Designing a nanobody against a rubrerythrin domain

The target is a rubrerythrin diiron-binding domain-containing protein from Desulfuribacillus: MAGGVSQIELTKVAFDQAVESKEEMIKKTAKVIQIIDDIEVRKLLEEFIVQDEQHVKMLKDKMDKLHLV

The starting nanobody is: QVQLVETGGGLVQPGGSLKLSCAASGSPVTRYVMGWYRQAPGKQRELVATMLPSGFSFSEDSVKGRFTISRDNAKNTVYLQMNSLKPEDTAVYYCNANDWRDPNGNYWGQGTQVTVSS

Predicted complex (target, then binder):
């Protein structure tokens, strides 16, 4: 029974860290786009942002379903 | 094309708060990367906060924990909540709308003066 509580905490830490990492990457990528003139590079980097935003949403939705908030 | 009008600037004491508004017309704010910039006399314009079309937002390190960008889509308006104001926050604050997919899609408001007297 004690292992279940430990697994819940480990799972929450893992989700929190994944969300933080994705959100930091979104911020960094957005800053790089601001200084890039090449439209094709901007499009590629914007695609990365959209993908990371989707990952954050998926992580947060799963956290809610698992009652880890 | 989008037109931006900032309001809410003024004179405030150190430690005080102000909330700036950026009313947009002609296009939804959700189409753009919205930003708040500031320019103090003799300095370069600097970014202080960003709101992505998705609603993701972040504040720059120099104002982190004190300034928060937010958006009301129904009013087509973006805000900057400024708390714990310091004299070094004195500047003209500008709202910016940027469409990264359009090399000419960069729009600015007229700016609003924030003065923190000490």
């Amino acid at each position: 029974m004690a292992g279940g509580v430990s697994q819940i905490e480990l799972t929450k830490v893992a989700f929190d860290q994944a969300v933080e990492s994705k959100e930091e990457m979104i911020k960094k990528t957005a800053k790089v786009i601001q200084i890039i003139d090449d439209i094709e590079v901007r499009k590629l980097l914007e695609e990365f942002i959209v993908q990371d935003e989707q990952h954050v949403k998926m992580l947060k939705d799963k956290m809610d379903k698992l009652h880890l908030v | 094309q989008v037109q931006l009008v900032e309001t809410g600037g003024g004179l405030v004491q150190p430690g005080g708060s102000l909330k700036l508004s950026c009313a947009a017309s002609g296009s939804p704010v959700t189409r753009y990367v919205m930003g708040w910039y500031r320019q103090a006399p003799g300095k370069q314009r600097e970014l202080v906060a960003t709101m992505l079309p998705s609603g993701f937002s972040f504040s720059e390190d120099s104002v982190k924990g004190r300034f928060t960008i937010s958006r009301d889509n129904a009013k087509n308006t973006v805000y900057l909540q400024m708390n714990s104001l310091k004299p070094e926050d004195t500047a003209v604050y500008y709202c910016n709308a940027n469409d990264w997919r359009d090399p000419n899609g960069n729009y600015w408001g007229q700016g609003t003066q924030v003065t923190v007297s000490s």

Residues are numbered sequentially along each chain, not by an antibody scheme. All structures and effects on binding here are computed, and none has been tested experimentally.

The nanobody sits on a largely helical surface. In CDR2, F56 lies against target E23 and I26, F58 covers target K27 and A30, and S54 hydrogen-bonds to target E53. Framework E60 and D61 form salt bridges with target K31 and K27, respectively. In CDR3, W100 rests on target A30, I33, E46 and I49, while R101 leans on target E46. This design is the first template, the running best against which each trial is compared.

Trial 1 makes the replacements L52M/F56I/F58A, and computed binding goes down sharply. Binder L52 only grazed the target, but both phenylalanines lay against its helix. The variant has no reliable pose, plausibly because smaller side chains cannot cover the same surface.

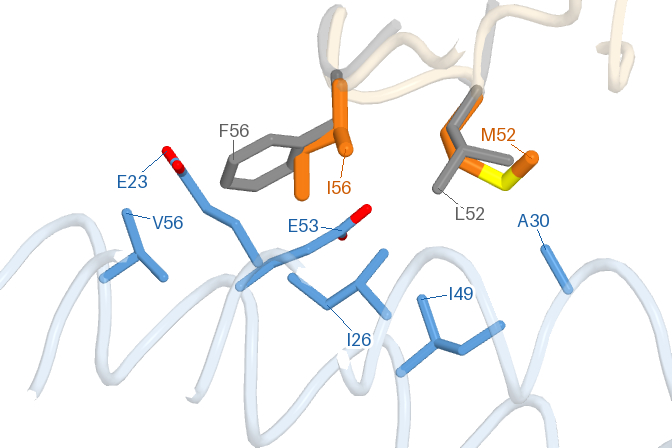
F56I and L52M, overlaid on the earlier pose near target E23, I26 and E53, with old side chains gray, new ones orange and target residues blue. Only one of the repeated predictions is pictured each time, with dashes for its possible hydrogen bonds; the text goes by what most predictions agree on, which may be fewer bonds.

Trial 2 tries M34S/N98Y/D102S, and the modelled interface improves. None of the old residues held a steady contact. Now Y98 and W100 both meet target Q34, and the S102 backbone hydrogen-bonds to target R42, while S34 makes no lasting contact. The broader CDR3 footprint may explain the gain. This becomes the template.

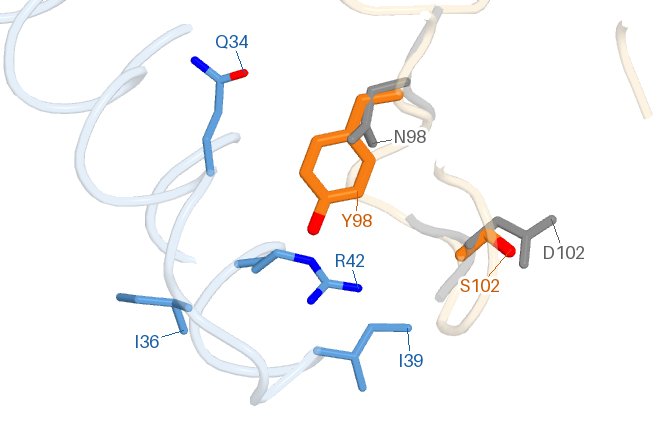
N98Y and D102S near target Q34, I39 and R42.

With F56Y/Y98W in trial 3, predicted affinity is lower. Y56 still lies on target E23 and I26, and W98 on target Q34, so the contacts do not explain the decline.

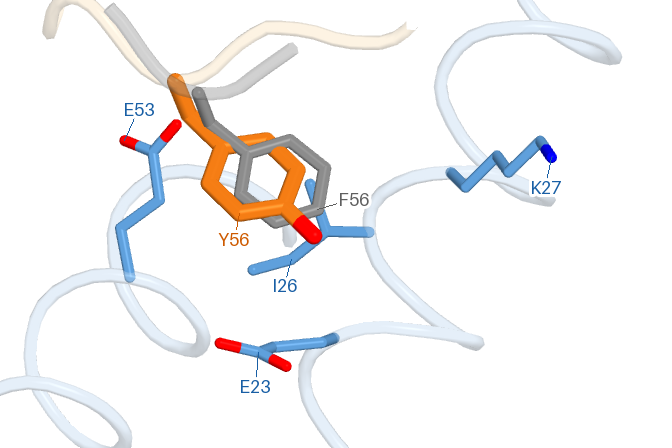
F56Y near target E23, I26 and K27.

Trial 4 introduces S54K/P103F, with a strongly negative predicted effect. Despite its complementary charge, K54 merely rests against target E53, where serine made a hydrogen bond. F103 only brushes target I39, against which proline sat snugly. Binder Y98 gains a hydrogen bond to target R42, but W100 leaves target Q34. Both sites may suit smaller residues.

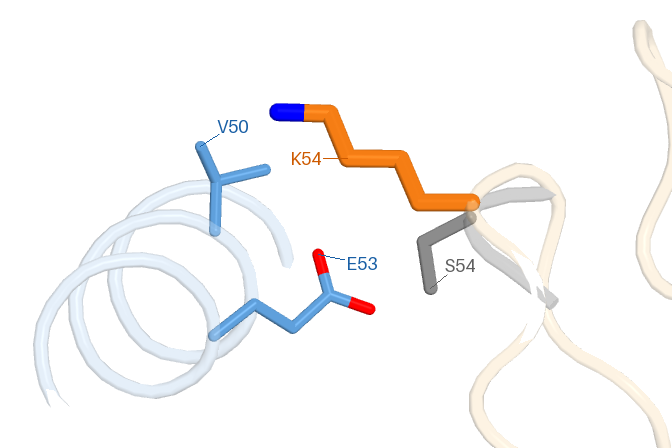
S54K beside target V50 and E53.

In trial 5, F58L/Y98W/R101N, the modelled interface deteriorates badly. F58 had spanned target K27, A30 and K31, Y98 had touched target Q34, and R101 had formed a salt bridge with target E46. No dependable pose emerges, perhaps because a ring and a charge pair go together.

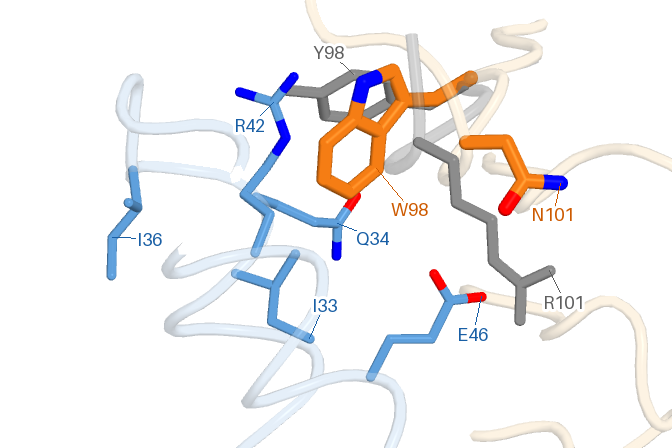
Y98W and R101N, overlaid on the earlier pose near target Q34, R42 and E46.

Trial 6 pairs L52V/F58W, and predicted affinity is much lower. V52 skims only target E53, where leucine also reached I26, A30 and I49. The larger W58 keeps target K27 and A30 but loses K31, suggesting that shape matters more than area. Again binder Y98 bonds to target R42 and W100 leaves target Q34.

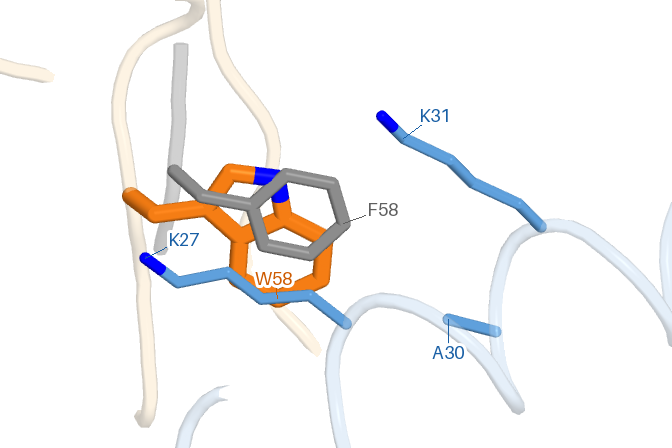
F58W against target K27, A30 and K31.

For Y32L/D99V, trial 7, computed binding goes up. Neither position steadily touches the target before or after, so the effect is probably indirect, through loop shape. Target Q34 now meets binder V33 and hydrogen-bonds to binder T50, and L52 settles on target A30. W100 gives up target A30 and I33, while Y98 moves from target Q34 to I33, R42 and E46. Both replacements are carried forward.

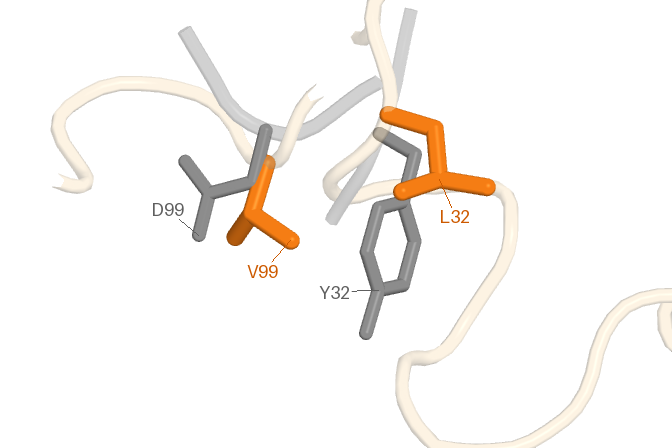
Y32L and D99V, with no target residue close enough to draw.

Trial 8, P103T/G105H, leaves predicted affinity essentially unchanged. T103 sits more loosely on target I39 than proline did, and H105 just reaches target R42. Binder N104 gains contact with target I39 and a hydrogen bond to the target D37 backbone. Gains and losses may cancel, and the template stays.

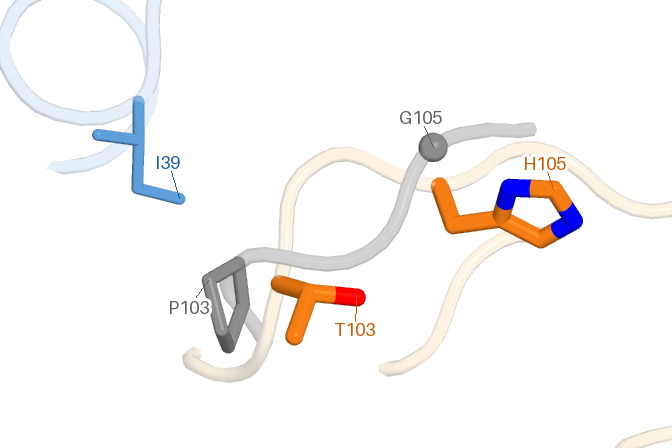
P103T and G105H near target I39.

Trial 9 combines F58S/R101K/N104Q, and the predicted effect is negative. S58 keeps target K27 but uncovers A30 and K31. K101 retains the backbone hydrogen bond to target E46, yet lacks the salt bridge that arginine makes to target E47 in this template. New backbone hydrogen bonds, from Q104 to target R42 and S59 to target K27, apparently do not compensate.

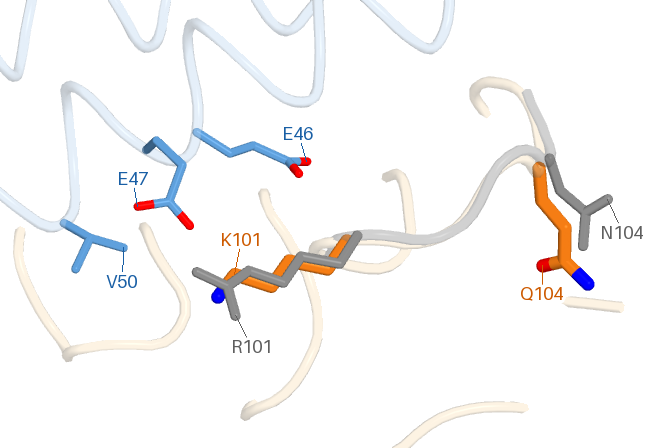
R101K and N104Q, with target E46, E47 and V50.

With F56Y/Y98Q/R101Y in trial 10, computed binding goes down steeply. Y56 trades hydrophobic target I26 for E53. Q98 loses tyrosine's hydrogen bond to target E46 and only grazes I33 and R42. Uncharged Y101 cannot form the salt bridge to target E47, and binder N106 loses its bonds to target Q34 and R42. Any of these could contribute.

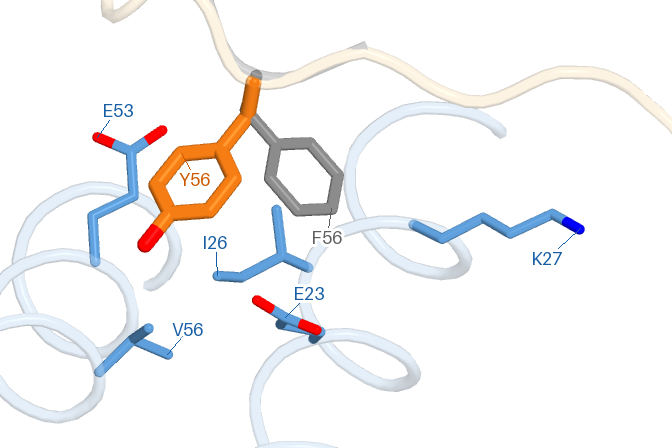
F56Y among target E23, I26 and E53.

Trial 11 tests L52V/F58K/Y98F, and the predicted effect is severely negative. The model cannot place this variant with confidence, so explanations are tentative. Valine shortens the side chain that covered target A30, lysine brings positive charge toward target K27 and K31, and phenylalanine lacks the hydroxyl for bonding to target E46.

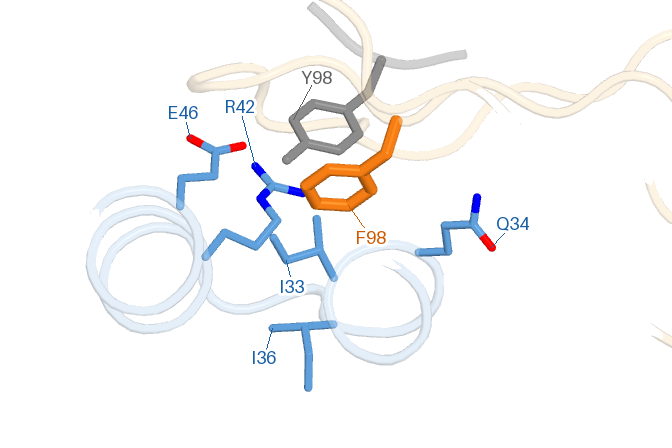
Y98F near target I33, R42 and E46.

In trial 12, P103T/G105H/N106G, predicted affinity is higher. T103 holds target I39, and H105 lies across target D37 and I39, where glycine had no steady contact. G106 gives up asparagine's hydrogen bonds to target Q34 and R42, while binder V33 gains target I33 and the S102 backbone bonds to target R42. Only N106G separates this from trial 8, so it makes the difference in this combination, perhaps by freeing the loop to seat the histidine. This is the new template.

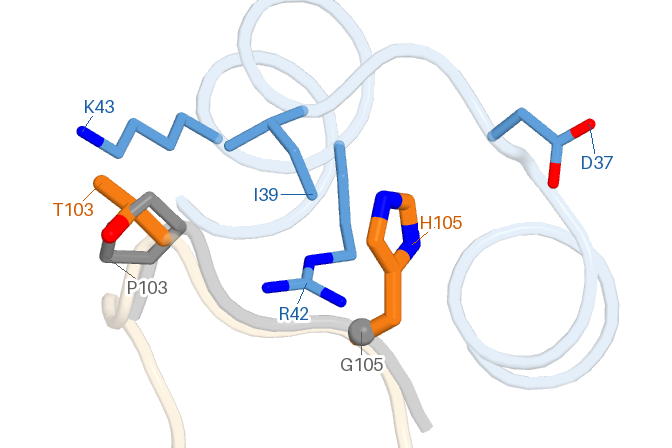
P103T and G105H near target D37, I39 and R42.

Trial 13 brings Y98D/R101Y/T103V, and the modelled interface deteriorates greatly. D98 loses tyrosine's hold on target I33, R42 and E46. Y101 lies along target K43, E46 and E47 but exchanges its salt bridge for a hydrogen bond, while V103 keeps target I39. Binder V33 and T50 also let go of target Q34, suggesting a disturbance beyond CDR3.

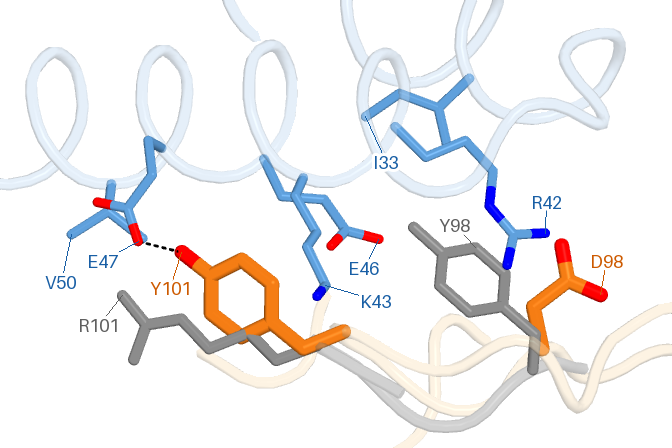
R101Y and Y98D near target R42, E46 and E47.

For V33L/T50L in trial 14, computed binding goes down. L33 keeps valine's contacts. L50 touches target A30, K31 and Q34 but cannot make threonine's hydrogen bond to Q34. Binder L52 and F58 both lose target A30, which hints at crowding.

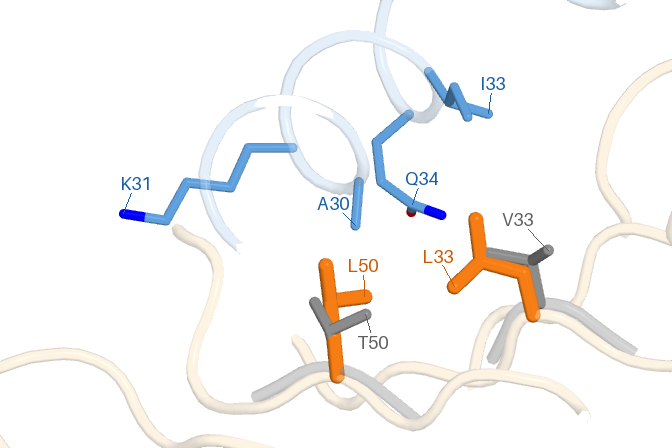
T50L and V33L near target A30, K31, I33 and Q34.

Trial 15 makes F58Y/T103R, and predicted affinity is far lower. Y58 adds hydrogen bonding to the target helix backbone but no longer lies flat on target A30 and K31. R103 keeps target I39 and forms a salt bridge with target E40, yet approaches the like-charged target K43. Lost packing and repulsion may outweigh the new bonds.

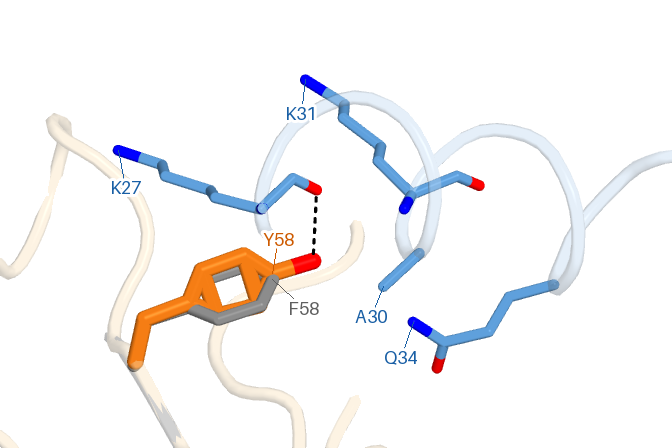
F58Y beside target K27, A30 and K31.

With V33A/T50N/F56L in trial 16, the modelled interface deteriorates markedly. A33 offers target Q34 a backbone hydrogen bond in place of valine's packing, while N50 and framework Y37 lose their hydrogen bonds to it. L56 keeps target I26 but not E23. The fit around target Q34 appears to loosen.

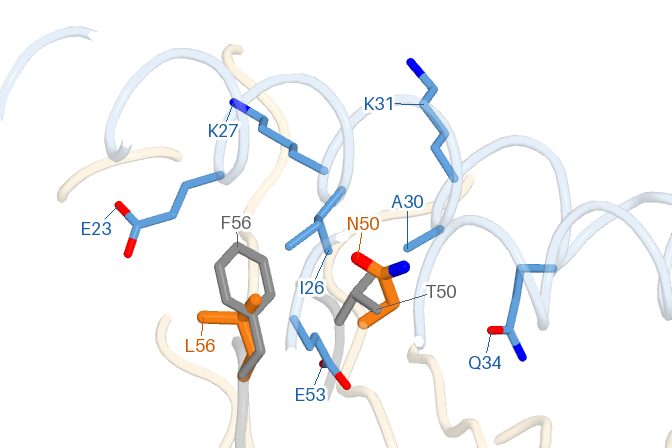
F56L and T50N near target E23, I26 and Q34.

Trial 17 is Y98R/H105G, and the predicted effect is negative. R98 hydrogen-bonds to the target Q34 backbone, but loses target I33 and E46 and sits against the positively charged target R42. G105 vacates target D37 and I39. Both repulsion and lost coverage are plausible causes.

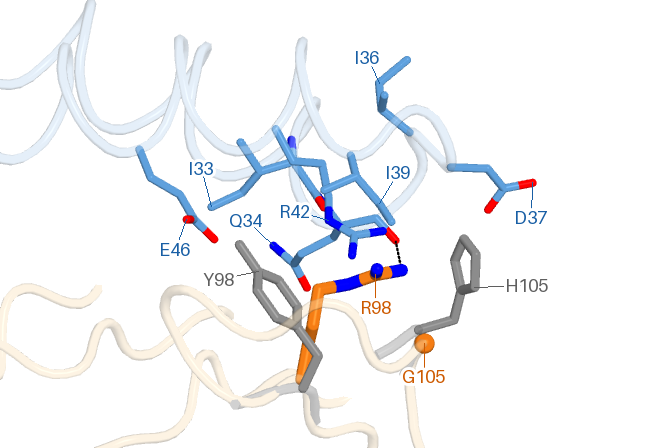
Y98R and H105G near target D37, I39, R42 and E46.

The best design is that of trial 12, carrying Y32L/M34S/N98Y/D99V/D102S/P103T/G105H/N106G. It has a confidently modelled interface and much higher predicted affinity than the start.

Its sequence is: QVQLVETGGGLVQPGGSLKLSCAASGSPVTRLVSGWYRQAPGKQRELVATMLPSGFSFSEDSVKGRFTISRDNAKNTVYLQMNSLKPEDTAVYYCNAYVWRSTNHGYWGQGTQVTVSS

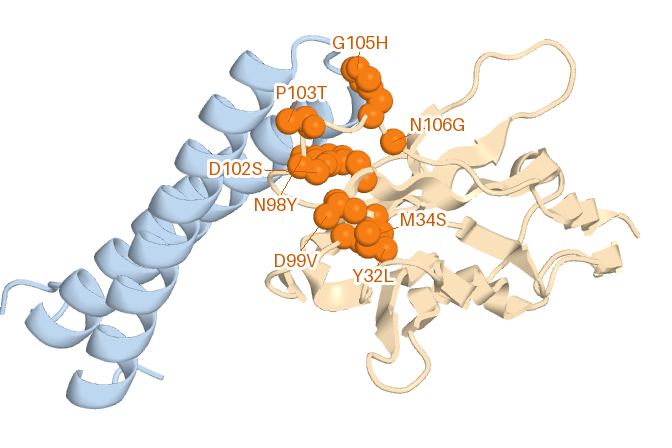
The final complex, with the target pale blue, the binder pale orange and side chains that differ from the start as orange spheres.

Because replacements came in groups, most single-position preferences are inferences. The predictions favor phenylalanines at binder 56 and 58 along the target helix from E23 to K31, with L52 on target A30 and acidic E60 and D61 facing the target lysines. They favor a small polar S54 for target E53, and compact V33 with hydrogen-bonding T50 and Y37 around target Q34.

In CDR3, the models favor Y98, whose ring and hydroxyl link target I33, R42 and E46, along with W100 on target I49 and R101 paired with target E47. The backbone at binder 102 and 104 engages target R42, while T103 and H105, helped by a flexible G106, cover the target's D37 and I39 patch. Even residues without steady contacts, such as binder L32 and V99, may help position these groups. The predictions argue against swapping F56, F58 or Y98 even for other aromatics, adding bulk at binder 50, 54 or 103, and placing positive charge beside target K27, K31, R42 or K43.